# Tuning a minibinder against a PadR family regulator

The target was a bacterial transcriptional regulator of the PadR family. Its binding site combined a helical surface with two strands and the loop between them, and an 86-residue helical minibinder lay against it, mainly through its first helix.

Target sequence: MAILSSDVLRGHVEAIILNSLSDGKKYGYEIRGFIESKSKGLYKPNEQSVYSALHRMEGCGYIKGNWGDERMGATRKYYEMTEEGKAMLENKRTEWEAAKMVIDALLSRD

Starting binder sequence: GDEEIRDLLFDIRQEVADAGEELVRRNPGISQDELAAAKNALLKERLRKFLRRHGKTVSDAELDDLVARGRRDPEDMDRAVLAILQ

Predicted complex (target, then binder):
Amino acid sequence: MAILSSDVLRGHVEAIILNSLSDGKKYGYEIRGFIESKSKGLYKPNEQSVYSALHRMEGCGYIKGNWGDERMGATRKYYEMTEEGKAMLENKRTEWEAAKMVIDALLSRD
Amino acid sequence: GDEEIRDLLFDIRQEVADAGEELVRRNPGISQDELAAAKNALLKERLRKFLRRHGKTVSDAELDDLVARGRRDPEDMDRAVLAILQ
């Protein structure tokens, strides 16, 4: 059952993708698999969202993409965080913790 | 499985998009029509190669149809490719 509307995670796709790269470089399908697995299936970003985020972050210098070897008829691109990307991820984690505290307080049933 | 095929097709579309950006960087005056034609030609060639590696030979007309589908909706192209691969 899909519980999350697209609006709930809007603005967080980039940080989520960056976090998926924390333990090393990944191909796009590995990024998608990581997100789906870690969210226990509650979040499965579509292709356009993933491509747009990867494109923006590469253009901003937060990630670096490299073309790997051909596999099954396609050349595959993998990504890794730059130092700038690591800093941005840390800023996003800090911002989220503040946002979480505020949202939790404002949505408290008490 | 089908999800792996969809991921490979995503990579192909990403390669075409990246090539288009490089073409614009090298040719800042390129027209929108010229850029689109170059990207469509590259997508067509990559789909031909992909399908051949999966044991399928398709006509130019079929490839043109796949490219047109991908321009409108990437999922439509994926479904059409998966149908061919069955």
């Amino acid at each position: 059952m899909a519980i999350l509307s697209s609006d709930v995670l809007r603005g967080h796709v980039e940080a989520i993708i960056l976090n998926s790269l924390s333990d090393g470089k990944k191909y796009g399908y590995e990024i998608r698999g990581f997100i789906e697995s870690k969210s226990k299936g509650l979040y499965k970003p579509n292709e356009q969202s993933v491509y747009s985020a990867l494109h923006r972050m590469e253009g901003c210098g937060y990630i670096k993409g490299n073309w790997g070897d051909e596999r099954m008829g396609a050349t595959r691109k993998y990504y890794e965080m730059t130092e700038e990307g690591k800093a941005m991820l840390e800023n996003k984690r800090t911002e989220w913790e503040a946002a979480k505290m505020v949202i939790d307080a404002l949505l408290s049933r008490d | 499985g089908d999800e792996e095929i969809r991921d490979l097709l995503f990579d192909i579309r990403q390669e075409v998009a990246d090539a288009g950006e490089e073409l614009v960087r090298r040719n800042p005056g390129i027209s929108q029509d010229e850029l689109a034609a170059a990207k469509n030609a590259l997508l067509k060639e990559r789909l031909r190669k992909f399908l051949r590696r999966h044991g399928k030979t398709v006509s130019d007309a079929e490839l043109d149809d796949l490219v047109a589908r991908g321009r409108r909706d990437p999922e439509d192209m994926d479904r059409a490719v998966l149908a061919i691969l069955q």

All structures and effects here were computed rather than measured, with each outcome resting on how a predicted interface was rated. Each round made one mutation in the working design, meaning the best binder so far, and only mutations that came out ahead were carried forward.

## The target's loop and strands

Round 1 changed phenylalanine 50 to glutamine in the binder's second helix, where the ring had rested on target Met72 and Gly73. The modelled interface deteriorated. No reliable pose emerged, suggesting that a polar amide was a poor substitute for a ring against this loop.

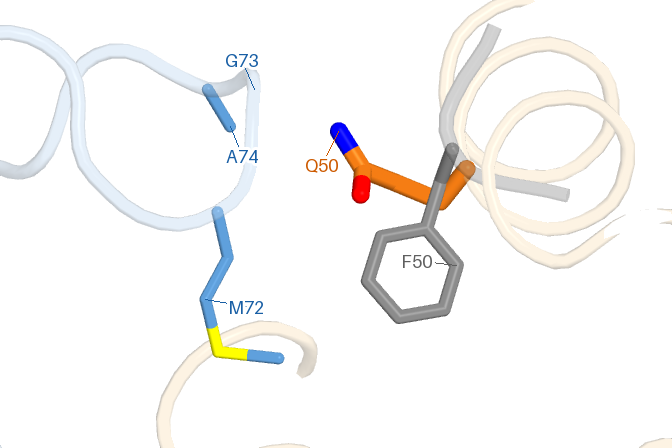
Phenylalanine 50 (gray) to glutamine (orange), with target Met72, Gly73 and Ala74 in blue. Dashes in these pictures mark polar contacts in a single prediction; the description keeps to bonds found in a majority of the models.

Binder Gln14, in the first helix, packed against target Tyr51 and hydrogen-bonded to Tyr79. Round 2, glutamine 14 to asparagine, came out behind in the prediction. The binder's placement became uncertain, perhaps because the shorter amide could not reach Tyr79.

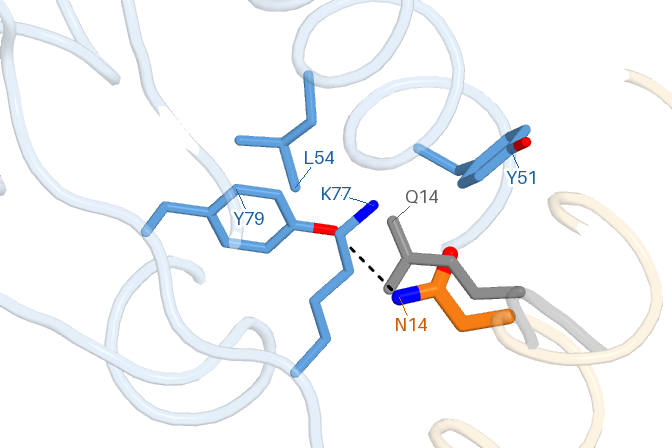
Glutamine 14 to asparagine, with target Tyr51, Leu54, Lys77 and Tyr79.

Round 3 changed aspartate 18 to isoleucine, replacing a residue that touched target Trp67 and formed a salt bridge with Lys77. The prediction was essentially unchanged, so aspartate stayed. Binder Ile18 and Glu21 both gained contact with target Tyr51, which may have offset the loss of the old contacts, a salt bridge to target Arg32 and packing on Gly73.

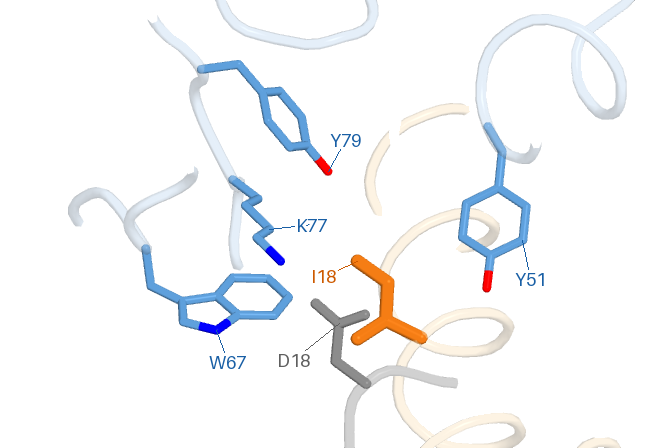
Aspartate 18 to isoleucine, with target Tyr51, Trp67, Lys77 and Tyr79.

Binder Asp11 lay against target Arg76 and paired with its charge. In round 4, aspartate 11 to leucine was predicted to be damaging. The complex could not be modelled with confidence, plausibly because leucine left the arginine without a charge partner.

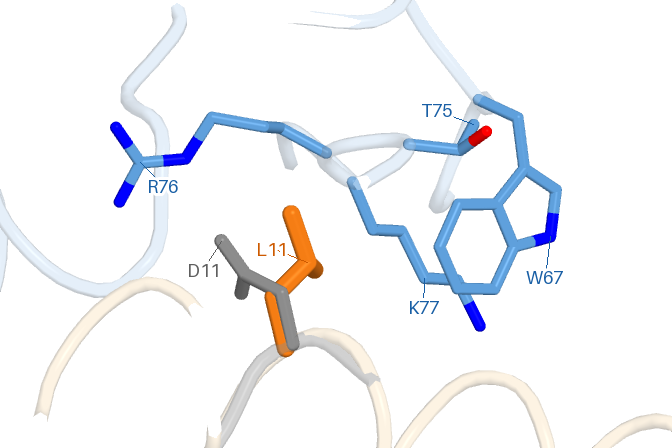
Aspartate 11 to leucine, laid onto the earlier pose, with target Trp67, Arg76 and Lys77.

Round 5 tried aspartate 11 to glutamate at the same salt bridge. This also came out behind, with no dependable pose. Since the charge was preserved, the position probably needed aspartate's shorter reach as well.

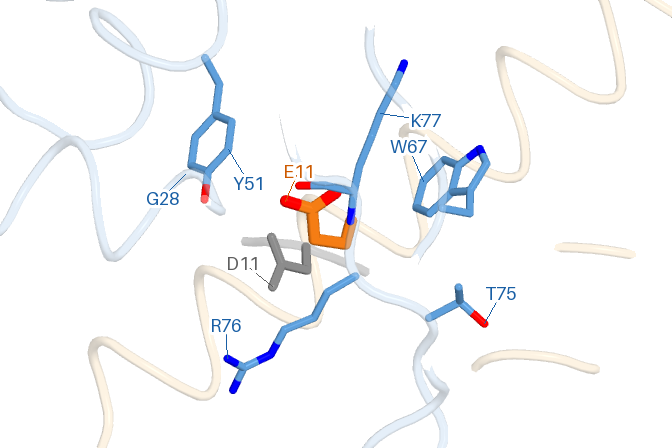
Aspartate 11 to glutamate, with target residues including Trp67, Arg76 and Lys77.

## The target's helical surface

Round 6 changed aspartate 7 to alanine, where the acid had touched target Tyr29 and formed a salt bridge with Arg32. The modelled interface improved, and Ala7 entered the working design. Alanine still touched Tyr29, which gained a hydrogen bond from binder Glu3 and packing from Arg6 and Phe10, although binder His54 lost its hydrogen bond to the target's Met72 backbone. A small side chain may have let the helix settle around Tyr29, outweighing the salt bridge.

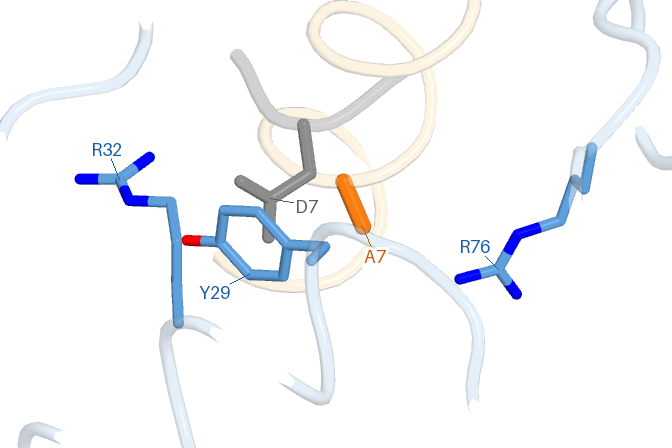
Aspartate 7 to alanine, with target Tyr29, Arg32 and Arg76.

Farther along that helix, binder Glu21 rested against target His55. Round 7, glutamate 21 to phenylalanine, was predicted to be advantageous and was kept. The ring contacted target Tyr51, Ser52 and His55, while binder Arg13 stopped packing against target Glu47. A broad aromatic face probably covered this patch better than a flexible acid.

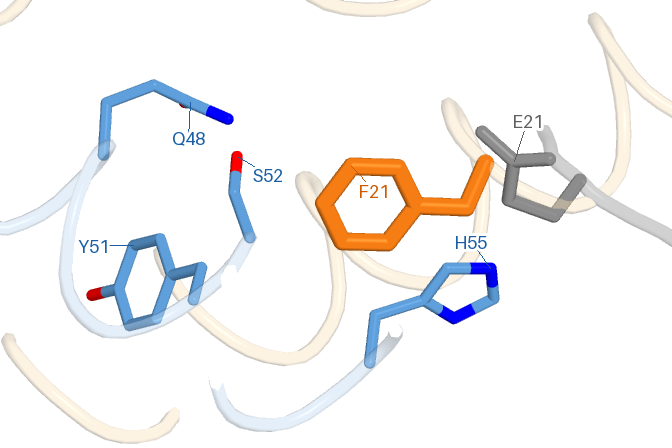
Glutamate 21 to phenylalanine, with target Gln48, Tyr51, Ser52 and His55.

Round 8 changed glutamate 3 to lysine, replacing the hydrogen-bond partner of target Tyr29. The variant came out behind in the prediction. Lys3 found no lasting contact and the binder sat differently, possibly because lysine could not accept a hydrogen bond from the tyrosine.

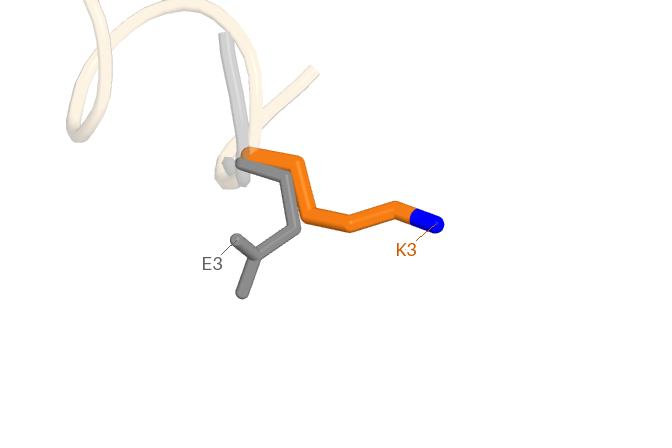
Glutamate 3 to lysine, with the old binder laid onto the new pose and no target residue near enough to draw.

Binder Phe10 nestled among target Gly28, Tyr29, Arg32, Glu47 and Tyr51, with a backbone hydrogen bond to Tyr51. When round 9 changed phenylalanine 10 to isoleucine, the modelled interface deteriorated sharply. No convincing pose remained, and the shorter, branched side chain presumably could not fill the ring's space.

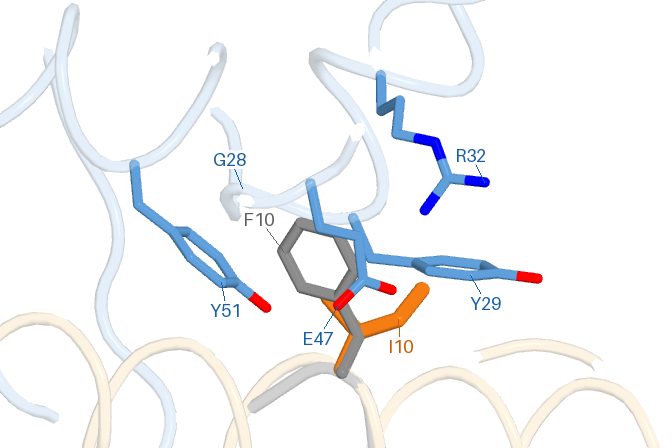
Phenylalanine 10 to isoleucine, laid onto the earlier pose, with target Gly28, Tyr29, Arg32, Glu47 and Tyr51.

## Contacts with target Trp67 and Glu47

Round 10 changed glutamate 15 to arginine at a position that leaned on target Trp67. It was predicted to be severely damaging. The pose changed and Arg15 lay near target Arg76, making repulsion between positive charges a likely contributor.

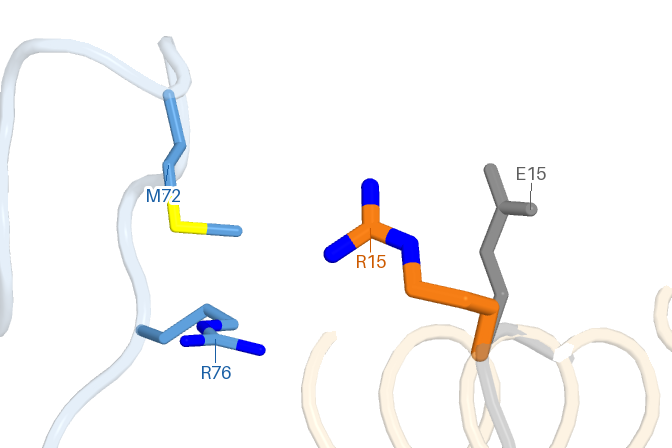
Glutamate 15 to arginine, with the old binder laid onto the new pose beside target Met72 and Arg76.

In the binder's fourth helix, Pro74 touched target Glu47. Round 11, proline 74 to alanine, came out far behind, leaving the docking uncertain. That contact alone hardly explained so large an effect, though proline's rigidity may have helped shape the binder locally.

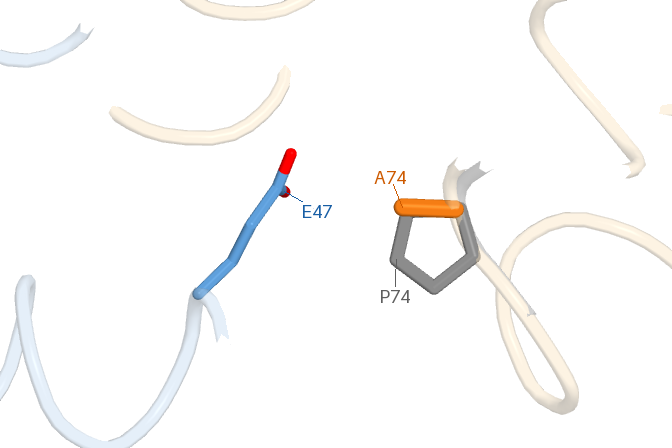
Proline 74 to alanine, laid onto the earlier pose, with target Glu47.

## Along the binder's first helix

Round 12 changed alanine 7 to leucine, beside target Tyr29. The modelled interface deteriorated. Leucine reached both Tyr29 and target Arg76, and binder Glu3 gained packing on Tyr29 while Arg6 lost it. Together with round 6, this suggested that small size mattered more here than extra contact.

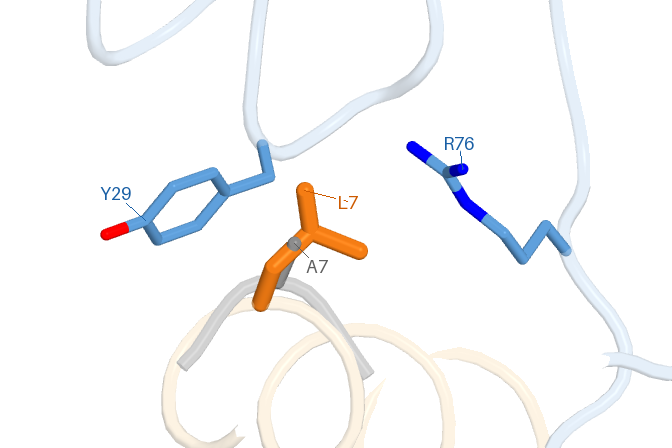
Alanine 7 to leucine, with target Tyr29 and Arg76.

Binder Asp18 still touched target Trp67 and paired with Lys77. Round 13, aspartate 18 to glutamate, came out far ahead in the prediction and joined the working design. Glu18 kept both interactions despite lying near the like charge of target Glu58. Its extra carbon may have improved the geometry of a previously marginal salt bridge, which would fit isoleucine being tolerated, but the contacts alone did not explain the size of the gain.

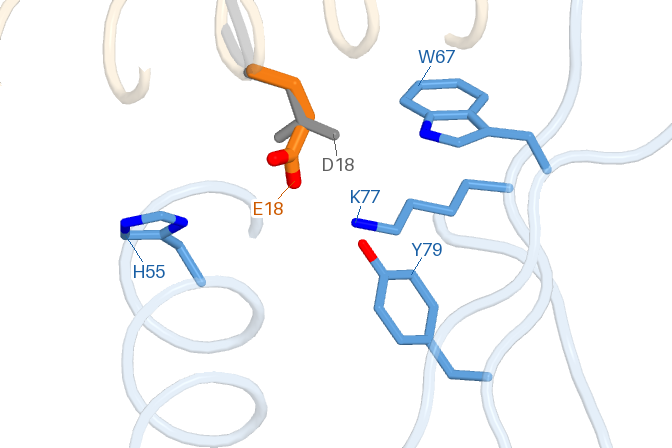
Aspartate 18 to glutamate, with target His55, Trp67, Lys77 and Tyr79.

Round 14 changed alanine 17 to leucine, where the methyl group had met target Tyr51. The modelled interface deteriorated greatly. Leu17 still touched Tyr51, as now did binder Glu18, but binder Phe10 lost its packing and backbone hydrogen bond there, and Arg13 shifted its packing from Tyr51 to target Glu47. The added bulk probably disturbed the fit around the tyrosine.

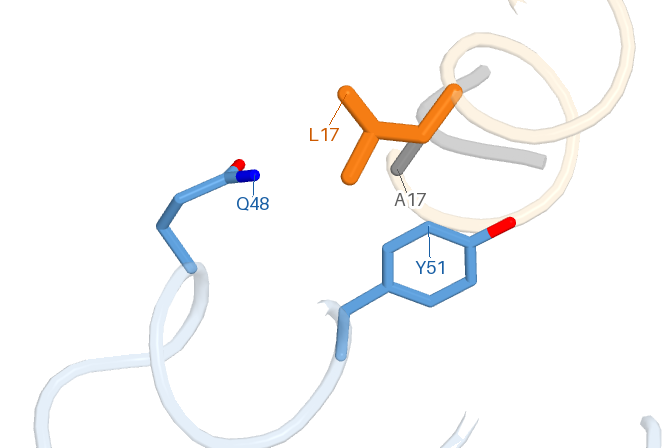
Alanine 17 to leucine, with target Gln48 and Tyr51.

Round 15 changed phenylalanine 10 to tryptophan, enlarging the ring that sat against target Gly28, Tyr29, Glu47 and Tyr51. The mutation was predicted to be damaging. Tryptophan kept those contacts and added target Arg32 and Val50, but binder His54 lost its hydrogen bond to the Met72 backbone, which had reappeared in the working design. The larger ring may have nudged the binder away from its fit at the target's loop.

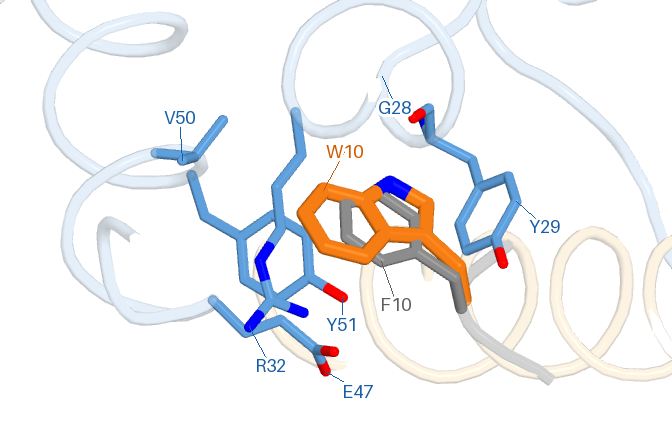
Phenylalanine 10 to tryptophan, with target Gly28, Tyr29, Arg32, Glu47, Val50 and Tyr51.

Binder Ile12 rested on target Ala74. In round 16, isoleucine 12 to glycine came out behind. Glycine made no persistent contact, and although binder Phe10 gained packing on target Arg32, Phe50 lost contact with target Gly73 and His54 lost its hydrogen bond to Met72. Removing the side chain probably loosened support for the loop, and glycine may also have destabilized the helix.

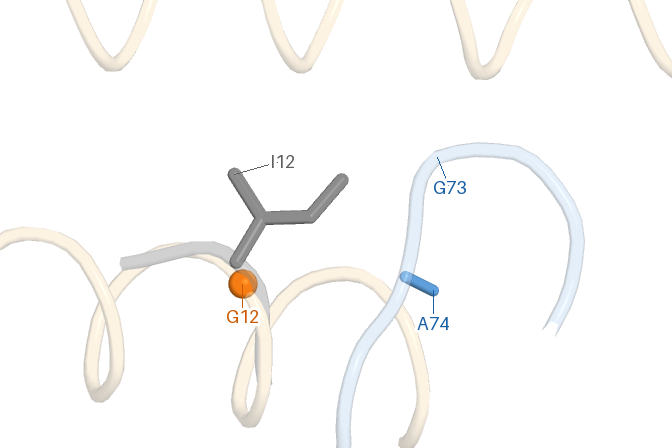
Isoleucine 12 to glycine, with target Gly73 and Ala74.

## The whole interface

The best design was the one from round 13, which combined aspartate 7 to alanine, glutamate 21 to phenylalanine and aspartate 18 to glutamate. It came out far ahead of the start, with a confidently predicted interface.

Final binder sequence: GDEEIRALLFDIRQEVAEAGFELVRRNPGISQDELAAAKNALLKERLRKFLRRHGKTVSDAELDDLVARGRRDPEDMDRAVLAILQ

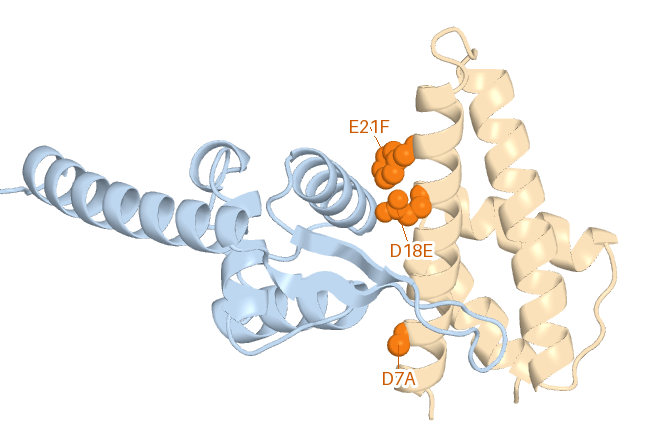
The final complex, with the target in pale blue, the binder in pale orange and side chains that differ from the start as orange spheres.

Against the target's helices, the predictions favored phenylalanine at binder positions 10 and 21, small alanines at 7 and 17, and glutamate at 3 as a hydrogen-bond partner for target Tyr29. Toward the strands, they favored polar side chains of particular lengths: Asp11 for target Arg76, Gln14 for Tyr79 and Glu18 for Lys77, with Glu15 beside Trp67. They also favored keeping the binder's hydrophobic Ile12 and Phe50 against the target's loop, and Pro74 against target Glu47.

The predictions argued against positive charge at binder positions 3 and 15, added bulk at 7 and 17, and either a branched side chain or a larger ring at 10. Fit appeared to matter more than added contacts, since the same one-carbon extension was predicted to be damaging at position 11 and strongly advantageous at 18.